A nanobody against bacterial heat shock protein 15

The chemical problem on bacterial heat shock protein 15 was a site of mixed character. Isoleucine, leucine and alanine side chains, which offer little besides shape and a nonpolar surface, lay alongside an acidic stretch that invites polar partners. The binding effects that follow may be plausible, but they and the structures were computed, never measured.

The target: MSTSEITDDNETRIDKWLWAARFFKTRSLAAAAVKGGKVRVNGDRAKPSRLVKILDQLYIKRGDFSFDISIIAIAEKRVSARQAKLLYTETDKSIRQREKLTETIRIERKAAAQYGGRPDKQGRRNLMKLQGKV

The starting nanobody: QVQLVESGGGLVQVGGSLRLSCVVSGSISRVYIMGWYRQAPGKRREMVADIFGNGFIRYAGSVKGRFTISRDNAKKTSYLQMNNVKPEDTGVYYCRLISNGLYWGQGTQVTVSS

Predicted structure:
Amino acid sequence: MSTSEITDDNETRIDKWLWAARFFKTRSLAAAAVKGGKVRVNGDRAKPSRLVKILDQLYIKRGDFSFDISIIAIAEKRVSARQAKLLYTETDKSIRQREKLTETIRIERKAAAQYGGRPDKQGRRNLMKLQGKV
Amino acid sequence: QVQLVESGGGLVQVGGSLRLSCVVSGSISRVYIMGWYRQAPGKRREMVADIFGNGFIRYAGSVKGRFTISRDNAKKTSYLQMNNVKPEDTGVYYCRLISNGLYWGQGTQVTVSS
């Protein structure tokens, strides 16, 4: 058996990284999302204990919103919101799709309030998830 | 082909100073991180300092206040200024680049002697 190539010693569990990068408010929520199939690593489902490394590609689903990112740095502790953006890079397509959905929900809520209607439950849930309130 | 070449390593006395350089050659795209890592005998390679593309810098706690990382984008070079060195700073120092891939230099030995 040949020895594996010496790997970068900057690896961590995916549930820990997702929490550290502020995709989920708690590590338990991150683990649940991974178990529930809301997160793919390099195209595959993963267990919460799956080790991730720099340049791994993650697809992360939070409600109806999605994020396509590459890991740029490993963090072992939860960082500030500003610092979290330094841990990964997101595709322009992923950003634009999320911004478009947010604007659609804003327009629907404004129209419903103006004409006496009520925002639907899905619209409120989408905004909460985009804002990181779940 | 991308190559990282470290230089400036050698013998330095406790409390002394040393400056390491890392020159990047070859075709690279956007630079996300340039950094320095080190490995002591029998230990894992550890982060010493990183500079992110937007200028944000992080240091390992053990070197903060003593080491300074900098870069010259025109020369595609990063520097590690090592001041007030200690015996525990002894090891092989590697330059690392994160760009269109992850690249390592061959390493340069730094030995701190009393």

Residues are numbered sequentially along each chain, without an antibody scheme. At the start, the binder's Tyr32 and Ile33 in CDR1 rested on target Ile72, while Phe52 and Phe56 in CDR2 shared target Leu86. In CDR3, Ile98 and Leu102 met target Ile54, and Arg96 formed a salt bridge with target Asp8. Each step mutated the binder from the baseline, the best design up to then.

Step 1. With glycine in place of Arg58 and leucine in place of Ile98, predicted binding was severely compromised. Arg58, in CDR2, had only grazed target Ala73 and Ile74, whereas Ile98 had leaned on Ile54. The variant had no reliable pose, and the two mutations could not be separated.

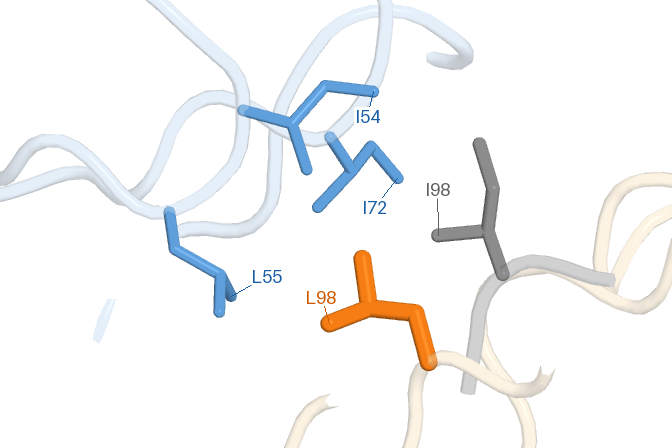
Leucine in place of Ile98 near target Ile54, Leu55 and Ile72, with the old side chain gray, the new one orange and the target's residues blue. Dashes in these pictures mark polar contacts in a single prediction; some don't hold up in repeat predictions, and the text doesn't count them.

Step 2. The binder carrying leucine in place of Phe56 underperformed the baseline in predicted binding. The ring had lain against Gln83 and Leu86 on a target helix, and no dependable complex emerged without it. Leucine is also nonpolar, so the ring's broad, flat face probably mattered.

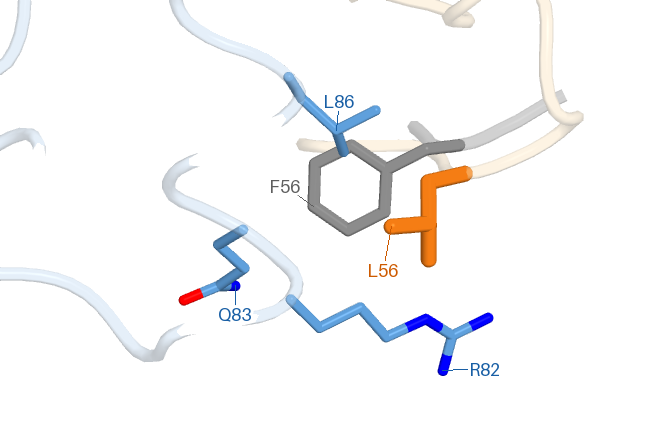
Leucine in place of Phe56, with target Arg82, Gln83 and Leu86.

Step 3. Our calculations indicated that arginine in place of Tyr32, together with aspartate in place of Phe56, disfavored complex formation. Tyr32 had covered target Ile72 and Thr89, and Phe56 the helix. The variant could not be placed with confidence, perhaps because charges now stood where two rings had packed.

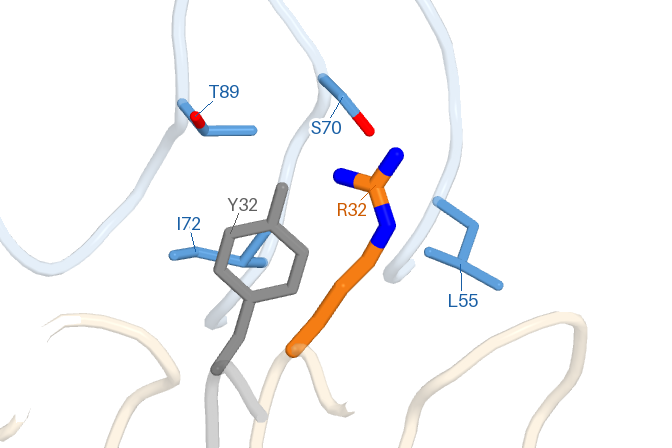
Arginine in place of Tyr32, with target Leu55, Ser70, Ile72 and Thr89.

Step 4. Applied to the baseline, phenylalanine in place of Ile33 and leucine in place of Phe52 disfavored predicted binding. Ile33 had contacted target Ile72, and Phe52 had contacted Ala73 and Leu86. The new pose was uncertain, and either crowding at 33 or lost surface at 52 could have been responsible.

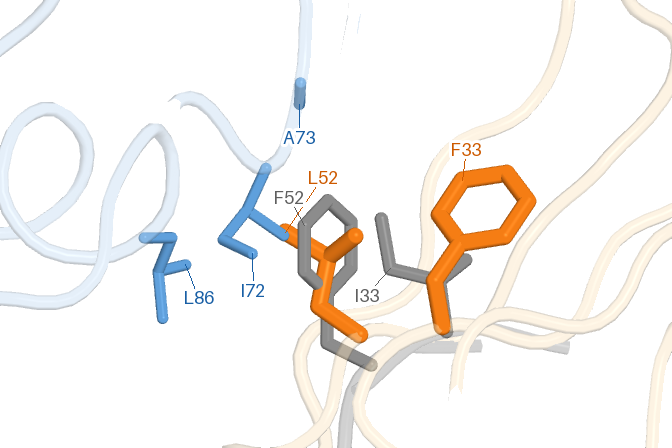
Phenylalanine in place of Ile33 and leucine in place of Phe52, laid onto the earlier pose beside target Ile72, Ala73 and Leu86.

Step 5. Lysine in place of Phe52 was expected to weaken binding. No convincing pose replaced the ring's packing against target Ala73 and Leu86. A flexible, charged chain presumably made a poor cover for those nonpolar residues.

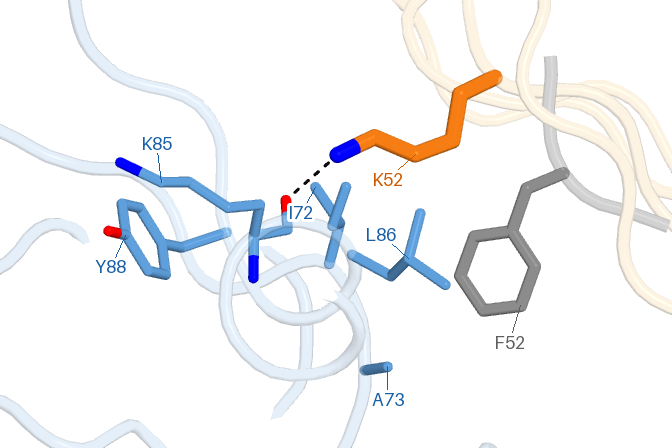
Lysine in place of Phe52, with target Ala73, Lys85, Leu86 and neighbors.

Step 6. With leucine in place of Gly101, modelled binding held about steady. The pose shifted, but this CDR3 position only brushed target Leu55 before and after, so the added side chain apparently found little to bury. The baseline kept its glycine.

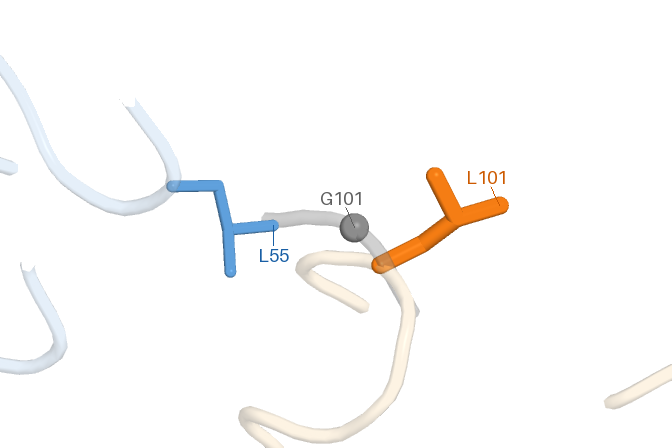
Leucine in place of Gly101, with target Leu55.

Step 7. With tryptophan in place of Arg58, binding would probably have been compromised. Arginine had made only glancing contact with target Ala73 and Ile74, yet the variant lacked a trustworthy pose. The rigid indole may have been hard to accommodate along this loop.

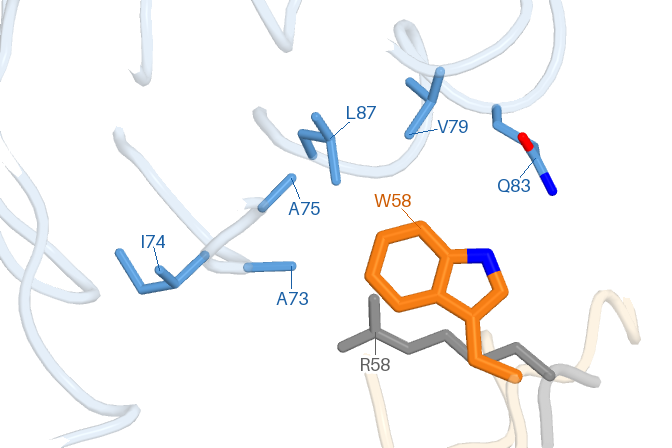
Tryptophan in place of Arg58, with target Ala73, Ile74, Ala75 and neighbors.

Step 8. The binder carrying leucine in place of Ile33 outperformed the baseline in predicted binding. Both isomers packed against target Ile72, but the pose shifted and the binder's framework Tyr37 came to rest on target Asn10. Moving the branch away from the backbone may have let the binder settle differently. Leu33 was carried forward.

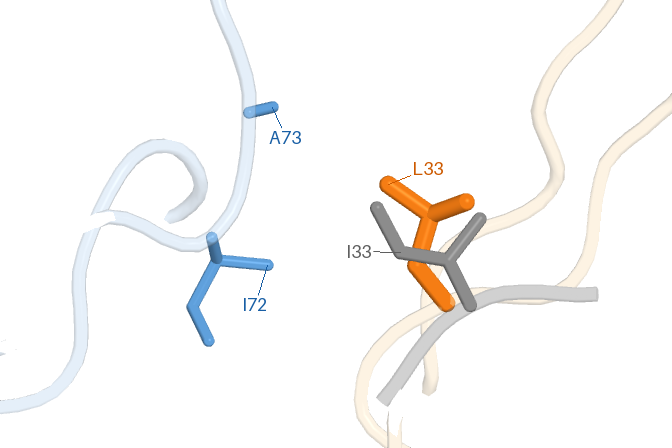
Leucine in place of Ile33, with target Ile72 and Ala73.

Step 9. Our calculations indicated that valine in place of Ile98 favored complex formation. Valine kept the contacts that isoleucine now made with target Ile54 and Ile72, although the binder lost Leu33's packing on Ile72 and a hydrogen bond from Tyr37 to target Asn10. The contacts did not explain the gain, but a shorter side chain may have fitted more easily. Val98 joined the baseline.

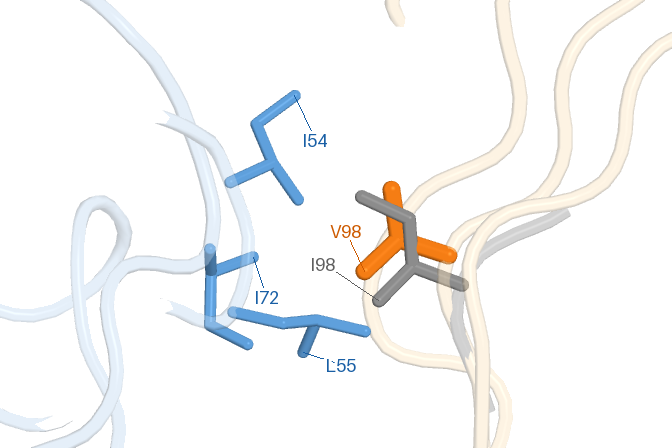
Valine in place of Ile98, with target Ile54, Leu55 and Ile72.

Step 10. Applied to this baseline, leucine in place of Val98 strongly disfavored predicted binding, even though it reached target Leu55 as well as Ile54 and Ile72. Valine and isoleucine both branch at the beta carbon, while leucine branches farther out. I infer that this position suited compact, beta-branched shapes.

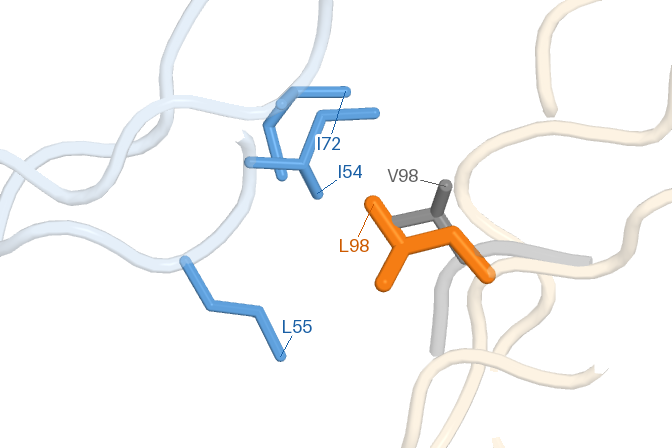
Leucine in place of Val98, with target Ile54, Leu55 and Ile72.

Step 11. Glycine in place of Ser99 was expected to leave binding much as it was. This CDR3 serine had no steady target contact, so there was probably little to lose. Glycine skimmed target Leu55, and the binder's Tyr37 regained its hydrogen bond to Asn10, without a clear benefit. Ser99 stayed.

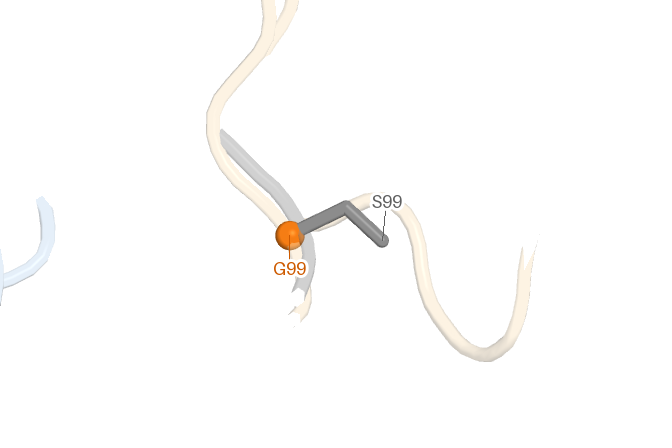
Glycine in place of Ser99, with no target residue close enough to draw.

Step 12. With isoleucine in place of Leu33, modelled binding dropped. The pose shifted, and isoleucine packed against target Ile72, whereas leucine had lately only grazed Ile72 and Ala73. Closer contact did not explain this result, but the preference for leucine from step 8 held with Val98 present.

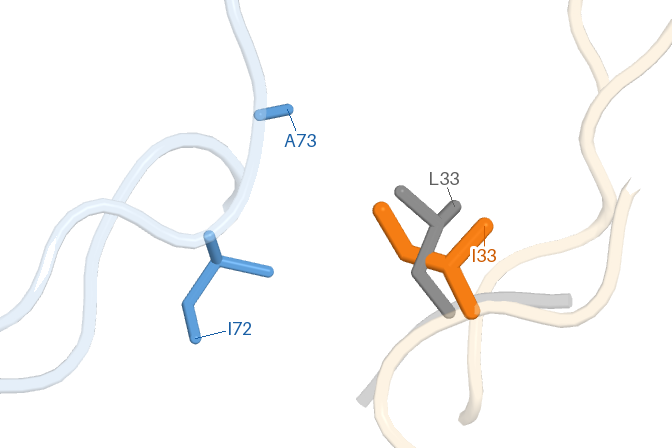
Isoleucine in place of Leu33, with target Ile72 and Ala73.

Step 13. With isoleucine in place of Leu33 and asparagine in place of Phe52, binding would probably have been severely compromised. No credible pose remained. Isoleucine alone had cost less, which suggested that a small polar amide was a poor substitute for the ring on target Ala73 and Leu86.

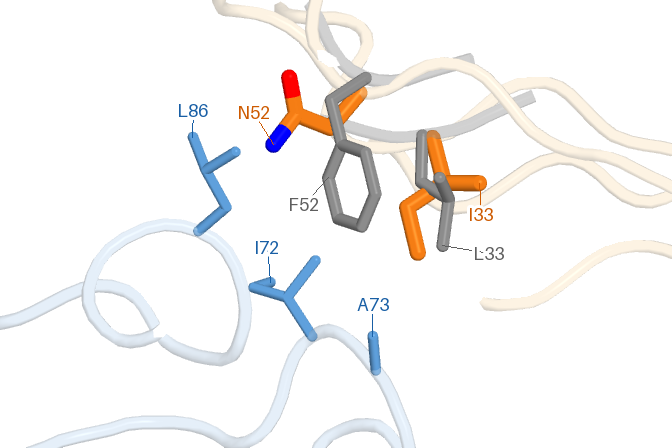
Isoleucine in place of Leu33 and asparagine in place of Phe52, laid onto the earlier pose beside target Ile72, Ala73 and Leu86.

Step 14. The binder carrying isoleucine in place of Leu102 fell far short of the baseline in predicted binding. It kept the contact with target Ile54 and added Leu55, so the contacts gave no reason for the loss. Beta branching may have strained this part of CDR3.

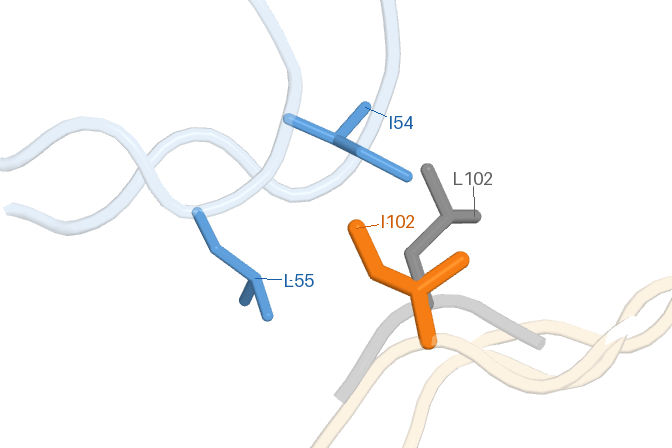
Isoleucine in place of Leu102, with target Ile54 and Leu55.

Step 15. Our calculations indicated that valine in place of Tyr32 strongly disfavored complex formation. Tyrosine had spanned Ile72 and Thr89 on the target, and the variant had no well-defined pose. Valine was probably too short to cover both.

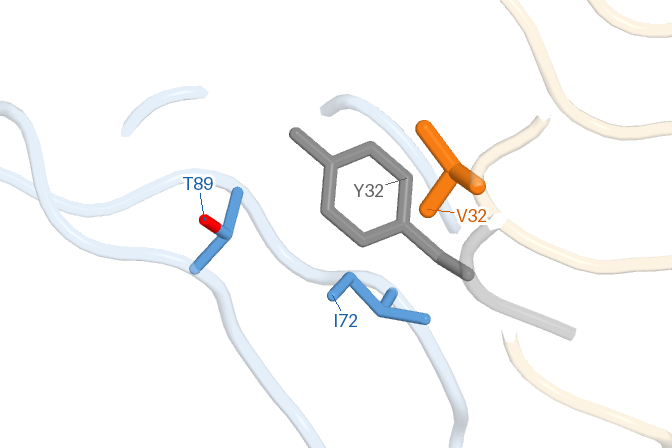
Valine in place of Tyr32, with target Ile72 and Thr89.

Step 16. Applied together, phenylalanine in place of Leu33 and aspartate in place of Ser99 strongly disfavored predicted binding. Leu33 had lightly touched target Ile72 and Ala73, Ser99 had no lasting partner, and the new pose was unreliable. Phenylalanine at 33 had now appeared in two losing pairs, but never alone, so crowding remained only a suspicion.

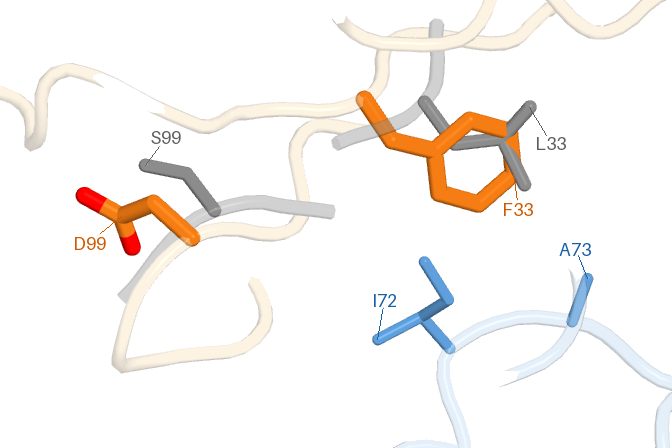
Phenylalanine in place of Leu33 and aspartate in place of Ser99, with target Ile72 and Ala73.

Step 17. Lysine in place of Arg96, with histidine in place of Gly101, was expected to improve binding. Arg96 by then only grazed target Asn10 and Ile54, as did lysine, and histidine brushed Leu55 just as glycine had. The gains lay in the binder's framework: Tyr37 hydrogen-bonded to target Asn10, and Arg45 made a backbone-to-backbone hydrogen bond with target Asp9. Both mutations were kept, and neither could be credited alone.

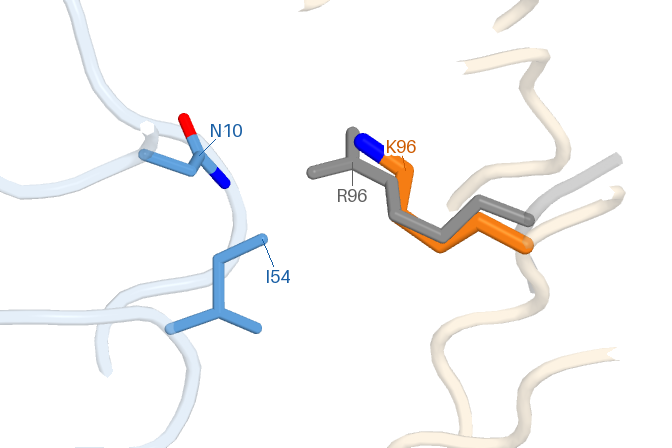
Lysine in place of Arg96, with target Asn10 and Ile54.

The best design thus carried Leu33, Lys96, Val98 and His101. Its modelled interface was confident, and its predicted binding was far better than the starting nanobody's.

The final sequence: QVQLVESGGGLVQVGGSLRLSCVVSGSISRVYLMGWYRQAPGKRREMVADIFGNGFIRYAGSVKGRFTISRDNAKKTSYLQMNNVKPEDTGVYYCKLVSNHLYWGQGTQVTVSS

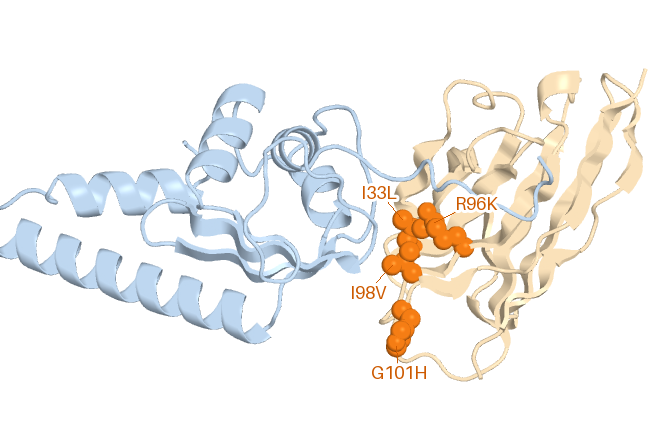
The final complex, with the target pale blue, the binder pale orange and the side chains that differ from the start as orange spheres.

What did this target want? The predictions favored aromatic rings at three binder positions: Tyr32 on target Ile72 and Thr89, Phe52 on Ala73 and Leu86, and Phe56 on Gln83 and Leu86. Among the aliphatic residues they favored particular shapes, with leucine at 33 against target Ile72, valine at 98 against Ile54, Leu55 and Ile72, and leucine at 102. Arg58 appeared worth keeping, and it ended up hydrogen-bonded to the backbone of target Ile74. Lys96 and His101 were favored as a pair.

In the final model the framework held the target's acidic stretch. The binder's Arg44 formed a salt bridge with Asp9, Arg45 paired its backbone with Thr7 and Asp9, Tyr37 hydrogen-bonded to Asn10, and Gln39, Arg45 and Tyr94 packed around Ile6. None of these framework residues was mutated, so their importance was inferred from contacts alone.

The predictions argued against smaller or charged replacements for the three rings, tryptophan at 58, leucine at 98, and isoleucine at 33 or 102. At those last three positions, the less favored side chain could even touch more of the target, so shape appeared a better guide than added contact.